# A nanobody against a DUF4845 protein from Nevskia

A tyrosine flanked by two aspartates marks one strand of the target, a DUF4845 domain-containing protein from Nevskia. The site also takes in neighbouring strands, loops and helices. All structures and binding effects described here are computed, and none has been measured.

Target sequence: MNLRKAQLGLTLWSGLYLFGSLGFFALCAIKIGPLYLNEFQINRAVRDVAAQSSVVGSEVDVTAVRSSLQRRWDIDYLRQLEPRDIKVIRTTGGLFLSYDYDAEVSLFANIIVVARFKADIPLRAVPGG

Starting nanobody (VHH): QVQLVESGGGLVRTGGSLRLSCAASGSFIGRGRRKWYRQAPGLQREWIATIYLSGRTSYASSVEGRFTGSRENEETVYLYLNNLEPEDTAVYYCEVYDHVTGTEYWGQGTQVTVSS

Modelled complex:
């Protein structure tokens, strides 16, 4: 009823294609996946620093923010983005911690994959005048 | 192993301009982002610019609008210093992150002096 669905010739080519596809997908996941995991950790770290930072009116202690970011990077061993590259920017909507970076990884041979990550994370406002 | 050589520093008057270059050599080198730092005497090293492999750039607020980075190729990047002020006097360093080894490499630095 369903015994001879595949022929040797088709099975050979299908096997080659399947192995090639799985190998490529696995390579991509192993090489590219960590970039996204690292970005997730960076985003969390920046959000945590933003949440614990005090903004009085439109002022913030940039030195304290920088120190907190550096401590998070040292503890979590974050890569690709340096804490010094994170900016405190003033917008009409308040103060933000802003980053915009390219994450890079070597896929194989001379092929490099670049993923761009950016975010603007609002600093927690404390009413003070 | 990666070697970085900075060049183009010198003495310039206030309001002048310089072009710094950073050339990388080595095995699979120059394939990552390039950063520029500076260190004035008695101060901590300050990040000033990042030039990504794509050619996209990011700058510290203190130099944005005055300094421009560009990438000639995978090995060589430039930093154009415009409208220099005496407070820009420092040793300028180039750094590359080798994403294959996870290692940061630094150059020896090039002196930039801005006179009044």
């Amino acid at each position: 009823m369903n015994l001879r669905k595949a022929q040797l010739g088709l099975t050979l080519w299908s096997g080659l294609y399947l192995f090639g596809s799985l190998g490529f997908f696995a390579l991509c996941a192993i090489k590219i996946g960590p970039l996204y995991l690292n970005e997730f950790q960076i985003n969390r770290a920046v959000r945590d620093v933003a949440a614990q930072s005090s903004v009085v009116g439109s002022e913030v202690d940039v030195t304290a923010v920088r120190s907190s970011l550096q401590r998070r990077w040292d503890i979590d061993y974050l890569r690709q983005l340096e804490p010094r590259d994170i900016k405190v920017i003033r917008t009409t909507g308040g103060l933000f911690l802003s980053y915009d970076y390219d994450a890079e990884v070597s896929l194989f041979a001379n092929i490099i994959v670049v993923a761009r990550f950016k975010a603007d994370i609002p600093l927690r406002a404390v009413p003070g005048g | 192993q990666v070697q970085l050589v900075e060049s183009g520093g010198g003495l310039v008057r206030t309001g002048g301009s310089l072009r710094l270059s950073c050339a990388a050599s080595g095995s699979f080198i120059g394939r990552g982002r390039r950063k520029w730092y500076r260190q004035a005497p008695g101060l901590q090293r300050e990040w000033i610019a990042t030039i990504y492999l794509s050619g996209r750039t990011s700058y510290a607020s203190s130099v944005e609008g005055r300094f421009t980075g560009s990438r000639e190729n995978e090995e060589t990047v430039y930093l154009y210093l415009n409208n220099l002020e005496p407070e820009d006097t420092a040793v300028y360093y180039c750094e590359v992150y080798d994403h294959v080894t996870g290692t940061e490499y630094w150059g020896q630095g090039t002196q930039v002096t801005v006179s009044s």

Numbering runs sequentially along each chain, not by an antibody scheme. Residues belong to the binder unless marked as the target's.

## CDR2 and the aspartate pair

Arg56 in CDR2 forms salt bridges with target Asp100 and Asp102, hydrogen-bonds to the former's backbone, and lies against the like-charged target Arg116. What does Arg56→Leu do? Predicted affinity falls sharply, and no reliable pose emerges. Losing the salt bridges probably costs more than relieving the repulsion saves.

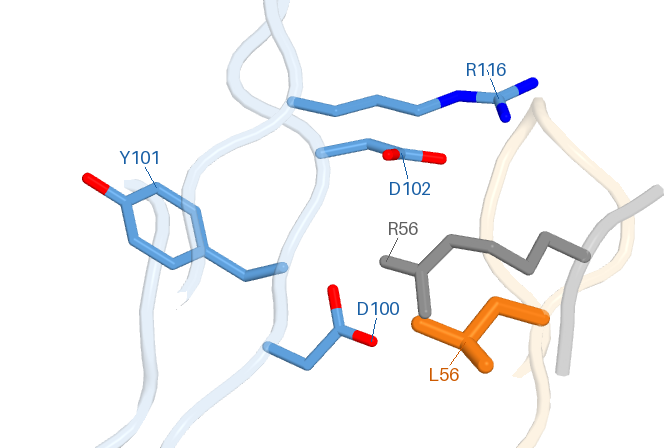
Arg56→Leu near target Asp100, Asp102 and Arg116, with the old side chain gray, the new one orange and target residues blue. The close-ups each come from a single predicted structure, whose polar contacts are dashed; the description keeps to bonds found in a majority of the models.

What about Arg56→Met at this acidic patch, together with Ser54→Gly, whose serine grazes target Asp102? The pair is predicted to weaken binding greatly, leaving the pose uncertain. Methionine is long and flexible but uncharged, a likely problem, though the glycine may contribute.

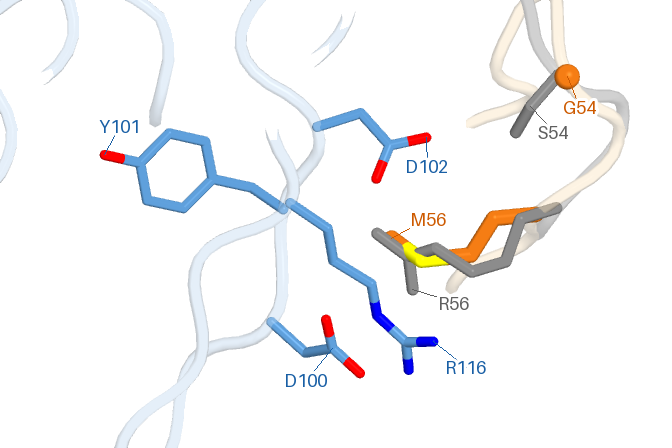
Arg56→Met and Ser54→Gly near target Asp100, Asp102 and Arg116.

How does Arg56→Gly, which removes the salt-bridging side chain entirely, compare? The modelled interface deteriorates severely, with no dependable placement. This suggests that leucine's trouble is the missing arginine more than its own bulk.

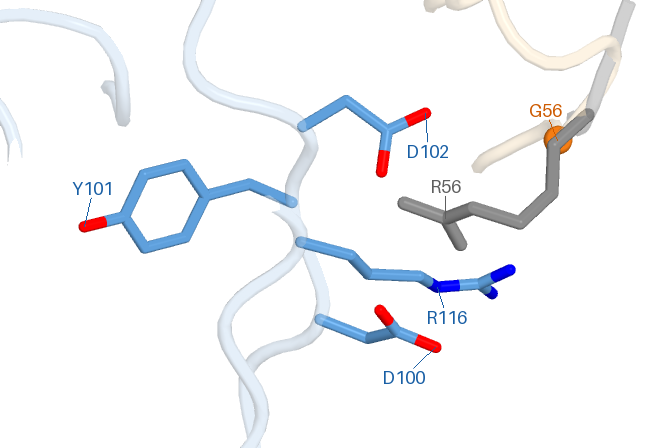
Arg56→Gly beside target Asp100, Tyr101, Asp102 and Arg116.

## Aromatic and polar contacts across the loops

Phe28 in CDR1 rests on target Ala109 and Asn110, while Glu104 in CDR3 sits near the like-charged target Glu82. What follows from Phe28→Tyr with Glu104→Asp? Predicted affinity rises, and this becomes the best design so far. Tyr28 has no lasting contact, and Asp104 brushes target Arg79. The shorter acid may ease repulsion, but neither substitution is tested alone.

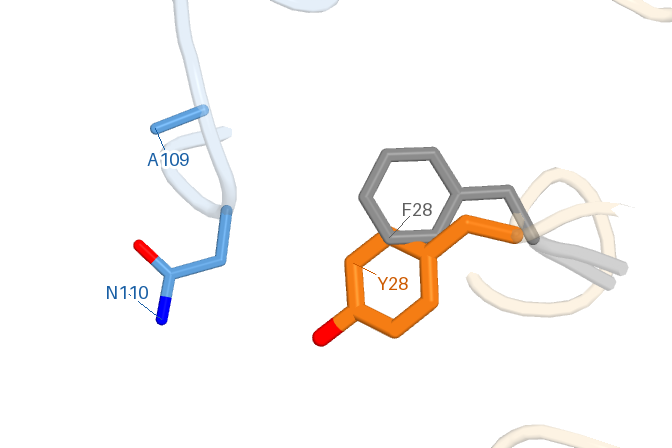
Phe28→Tyr near target Ala109 and Asn110.

Tyr52 in CDR2 lies against target Tyr101 and Asp102, and Tyr97 in CDR3 against target Arg79. How do Tyr52→Asn and Tyr97→Arg fare? They are predicted to diminish binding greatly, and the pose becomes unreliable. Lost aromatic packing or a new positive charge near the target's arginine could be responsible.

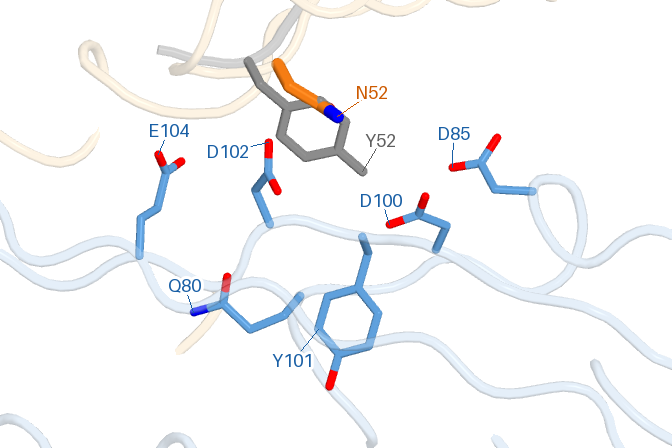
Tyr52→Asn near target Asp100, Tyr101 and Asp102.

What if Tyr52→Arg replaces that same ring, alongside Tyr59→Phe, where the backbone hydrogen-bonds to target Lys87? Predicted affinity drops steeply, with no trustworthy pose. Phenylalanine retains the backbone groups, so suspicion falls mainly on losing Tyr52.

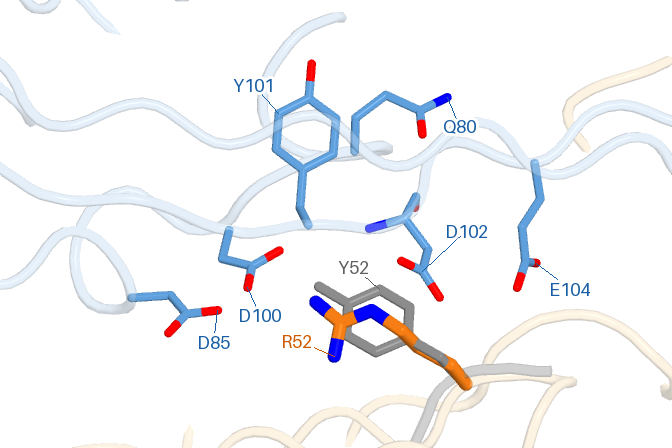
Tyr52→Arg near target Asp100, Tyr101 and Asp102.

Ser58 in CDR2 hydrogen-bonds to target Asp85. What does Ser58→Thr change? The modelled interface deteriorates. Threonine keeps the hydrogen bond, so the contacts do not explain the decline.

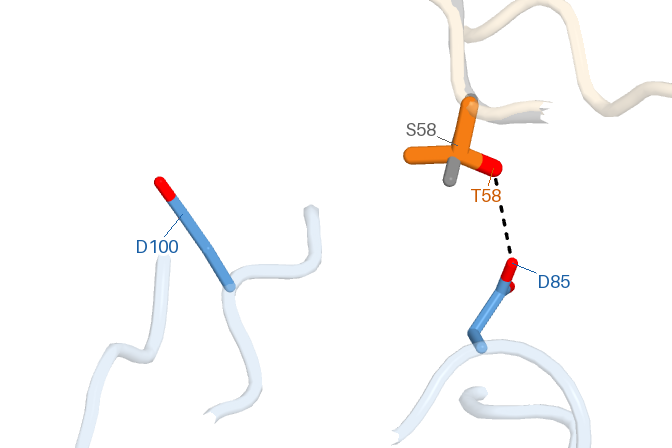
Ser58→Thr near target Asp85 and Asp100.

## Around target Ile112 and Asp85

Arg31 in CDR1 leans on target Asn110 and hydrogen-bonds to its backbone. What is the effect of Arg31→Leu? It is predicted to boost binding and is carried forward. Leu31 only skims target Ile112, but Ile29 now meets target Asn110, Arg33 target Gln80, and His99 target Val105, while Lys35 stops packing against target Glu82. The benefit may come from the loops settling differently.

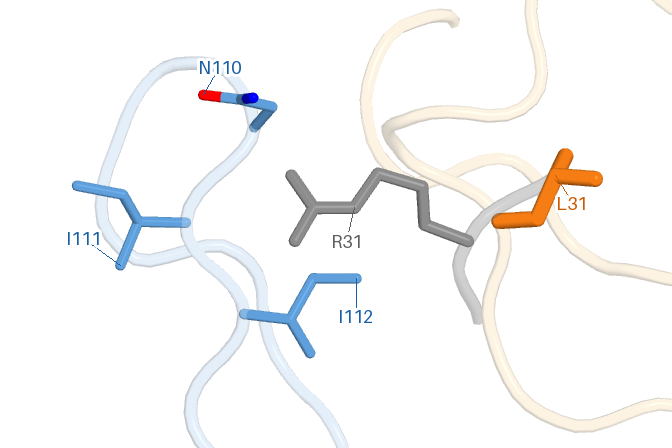
Arg31→Leu near target Asn110, Ile111 and Ile112.

His99 in CDR3 hydrogen-bonds to target Glu104 and packs against it and target Val105, Ser106 and Ile112. Val100 grazes target Ala109. What comes of His99→Val with Val100→Gln? Predicted affinity falls. Val99 loses target Glu104 but keeps the other packing, and Gln100 brushes target Ser106. Elsewhere, Lys35 and Tyr37 gain contacts with target Asp85 and Arg84 respectively, while Ile29 and Arg33 lose some packing. The missing histidine hydrogen bond is one plausible cause.

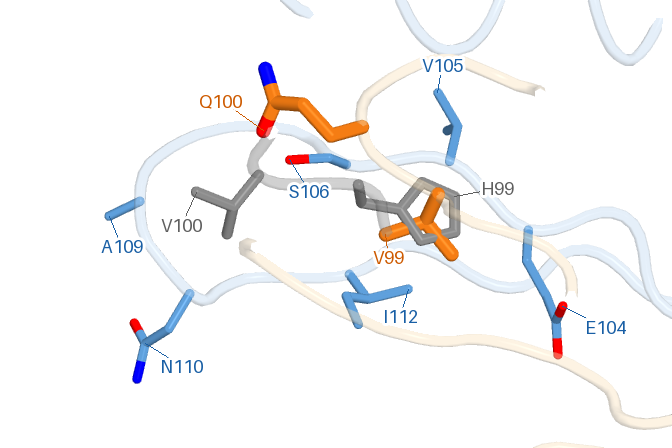
His99→Val and Val100→Gln near target Glu104, Ser106, Ala109 and Ile112.

With Leu31 in place, Ser58 still hydrogen-bonds to target Asp85. How does Ser58→Thr behave now? Predicted affinity is essentially unchanged, and serine stays. Threonine keeps the bond and adds packing there, while Arg33 loses target Gln80 and Lys35 a hydrogen bond to the backbone of target Leu78. These shifts may cancel.

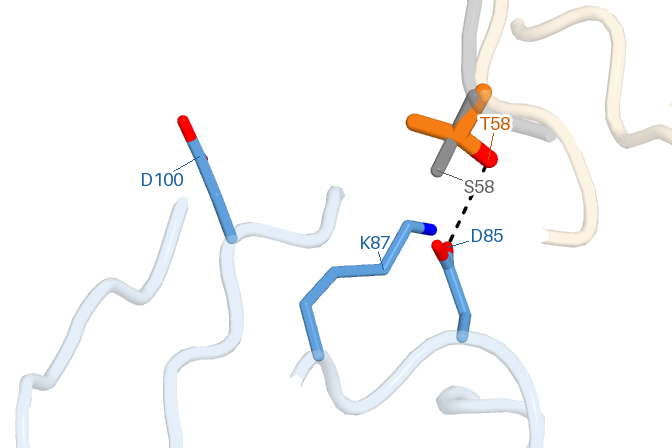
Ser58→Thr near target Asp85, Lys87 and Asp100.

## The strands around target Glu104

Arg33 in CDR1 hydrogen-bonds to target Gln80 and the backbones of target Arg79 and Asp102, and its own backbone bonds to target Glu104. What happens when Arg33→Asn joins Val100→Leu, at the light contact with target Ala109? The modelled interface deteriorates drastically, with no settled pose. Asparagine is probably too short to span arginine's partners, although the leucine may share the blame.

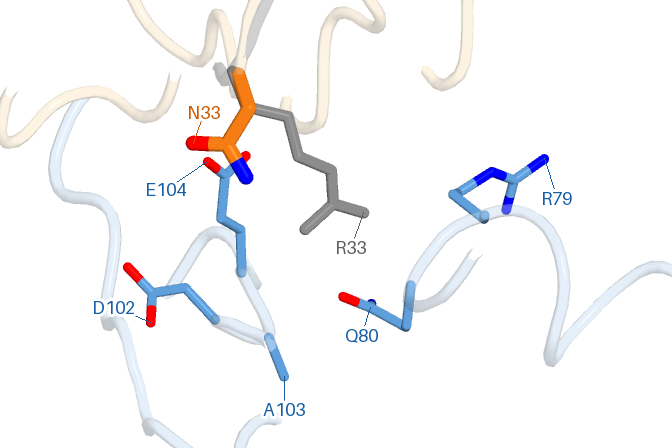
Arg33→Asn near target Arg79, Gln80, Asp102 and Glu104.

Ile29 in CDR1 touches target Asn110, and Leu53 in CDR2 rests on target Glu104 and Ile112. Where do Ile29→Val and Leu53→Pro lead? Together they are predicted to weaken binding greatly, and no credible pose results. Proline seems the likelier cause, since it restricts the backbone and removes leucine's reach.

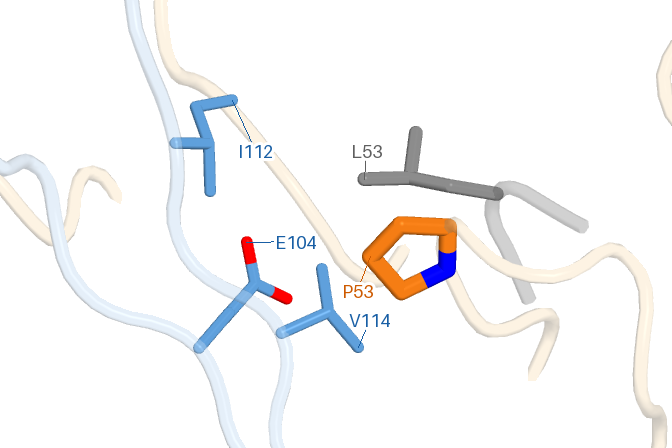
Leu53→Pro near target Glu104, Ile112 and Val114.

Gly32 in CDR1 makes only glancing contact with target Glu104. What does Gly32→Ser bring? Predicted affinity falls sharply. Serine's contact is just as faint, while Arg33 loses target Gln80 and Lys35 trades its bond to target Leu78 for packing on target Glu82. These shifts hardly explain so large a drop; the loop may need glycine's backbone freedom.

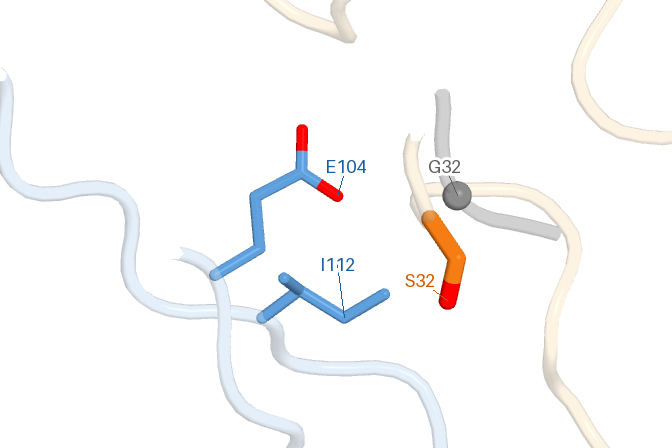
Gly32→Ser near target Glu104 and Ile112.

Gly30 in CDR1 skims target Ile112, and Ser54 skims target Asp102. What about Gly30→Leu with Ser54→Thr? The pair is predicted to strengthen binding and becomes the best design so far. Leu30 packs against target Asn110 and Ile112, and Thr54 hydrogen-bonds to target Asp102, although Ile29 loses target Asn110 and Arg33 loses target Gln80. Nonpolar cover for the isoleucine and a hydroxyl for the aspartate could both help.

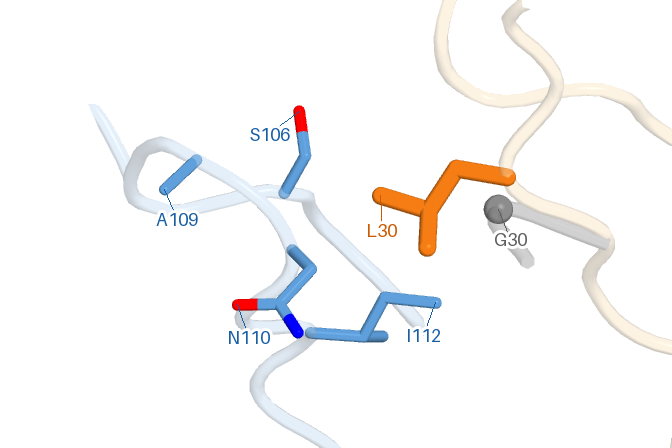
Gly30→Leu near target Ser106, Asn110 and Ile112.

## The charged patches and CDR3

Arg56 still bridges target Asp100 and Asp102, while Thr103 in CDR3 has no lasting contact. How do Arg56→Asn and Thr103→Asn do? Predicted affinity falls. Asn56 hydrogen-bonds to target Asp102, and Asn103 stays clear of the target. A neutral hydrogen bond probably replaces only part of what the salt bridges supply.

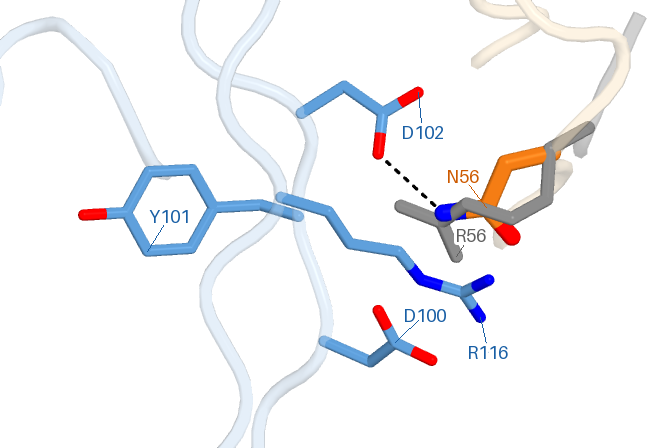
Arg56→Asn near target Asp100, Asp102 and Arg116.

Gly32 still grazes target Glu104, and Tyr97 now has no persistent partner. What do Gly32→Ile and Tyr97→Leu produce? They are predicted to diminish binding severely, leaving the pose unresolved. This fits a need for glycine at position 32, though the lost tyrosine could also matter.

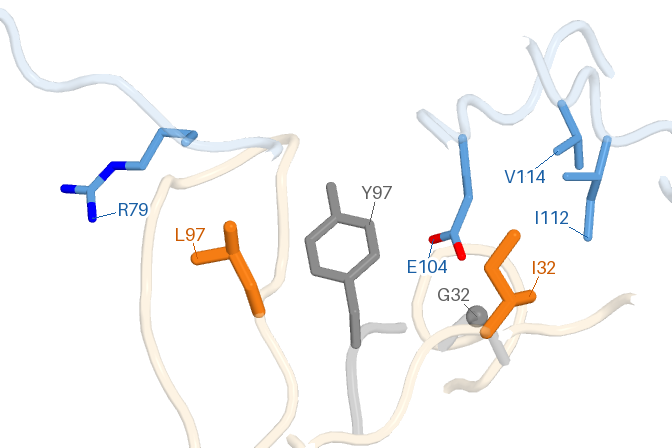
Gly32→Ile and Tyr97→Leu near target Arg79, Glu104 and Ile112.

What does Thr103→Gln do, at a position with no regular target contact? The modelled interface holds about steady, and threonine is retained. Glutamine finds no partner either, which suggests this position contributes little.

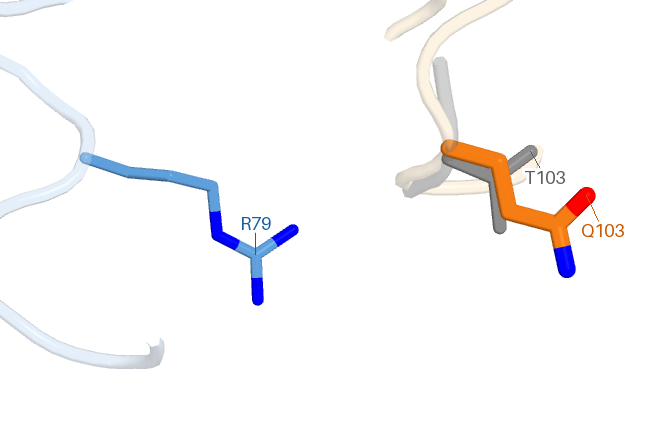
Thr103→Gln with target Arg79.

Ser58 bonds to target Asp85, and His99 bonds to target Glu104 while packing along that strand and against target Ile112. What results from Ser58→Asp with His99→Tyr? The pair is predicted to weaken binding. Asp58 exchanges its hydrogen bond for a salt bridge with target Lys87. Tyr99 keeps histidine's contacts and adds a bond to the backbone of target Glu104, with which Arg33 gains a salt bridge. These gains do not explain the decline; an acid so near target Asp85 may be costly.

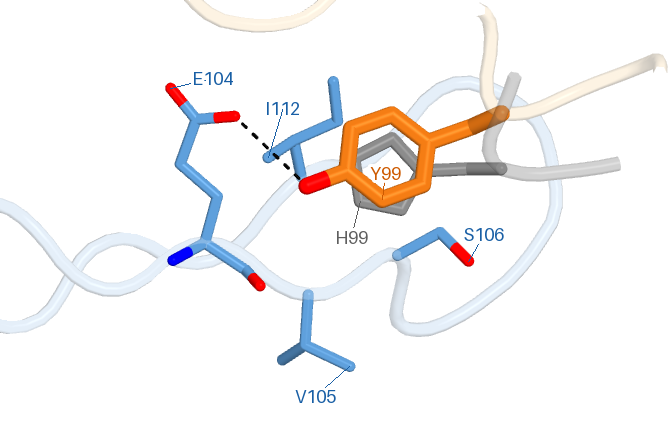
His99→Tyr near target Glu104, Val105, Ser106 and Ile112.

## What this target wants

The best design overall carries Phe28→Tyr, Gly30→Leu, Arg31→Leu, Ser54→Thr and Glu104→Asp. It is predicted to bind far better than the starting nanobody, with a confidently modelled interface.

Final sequence: QVQLVESGGGLVRTGGSLRLSCAASGSYILLGRRKWYRQAPGLQREWIATIYLTGRTSYASSVEGRFTGSRENEETVYLYLNNLEPEDTAVYYCEVYDHVTGTDYWGQGTQVTVSS

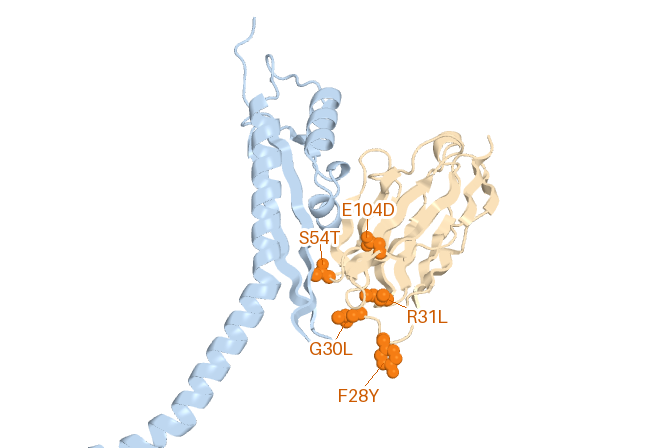
The final complex, with the target pale blue, the binder pale orange and side chains that differ from the start as orange spheres.

The predictions favor a long, positive side chain at position 56 for target Asp100 and Asp102, supported by the Tyr52 ring on target Tyr101 and hydroxyls at positions 54 and 58 for target Asp102 and Asp85. Around target Ile112 they favor nonpolar packing from Leu30 and Leu53, with leucine preferred to arginine at position 31. His99 and Arg33 hold target Glu104. On the site's other flank, Lys35, Tyr37 and Trp47 meet target Glu82, and the binder's Asp104 forms a salt bridge with target Arg79.

The predictions argue most clearly against neutralizing Arg56 or adding a side chain at Gly32. Paired substitutions also caution against replacing Tyr52, Arg33 or His99, and against proline at position 53 or an acid at position 58.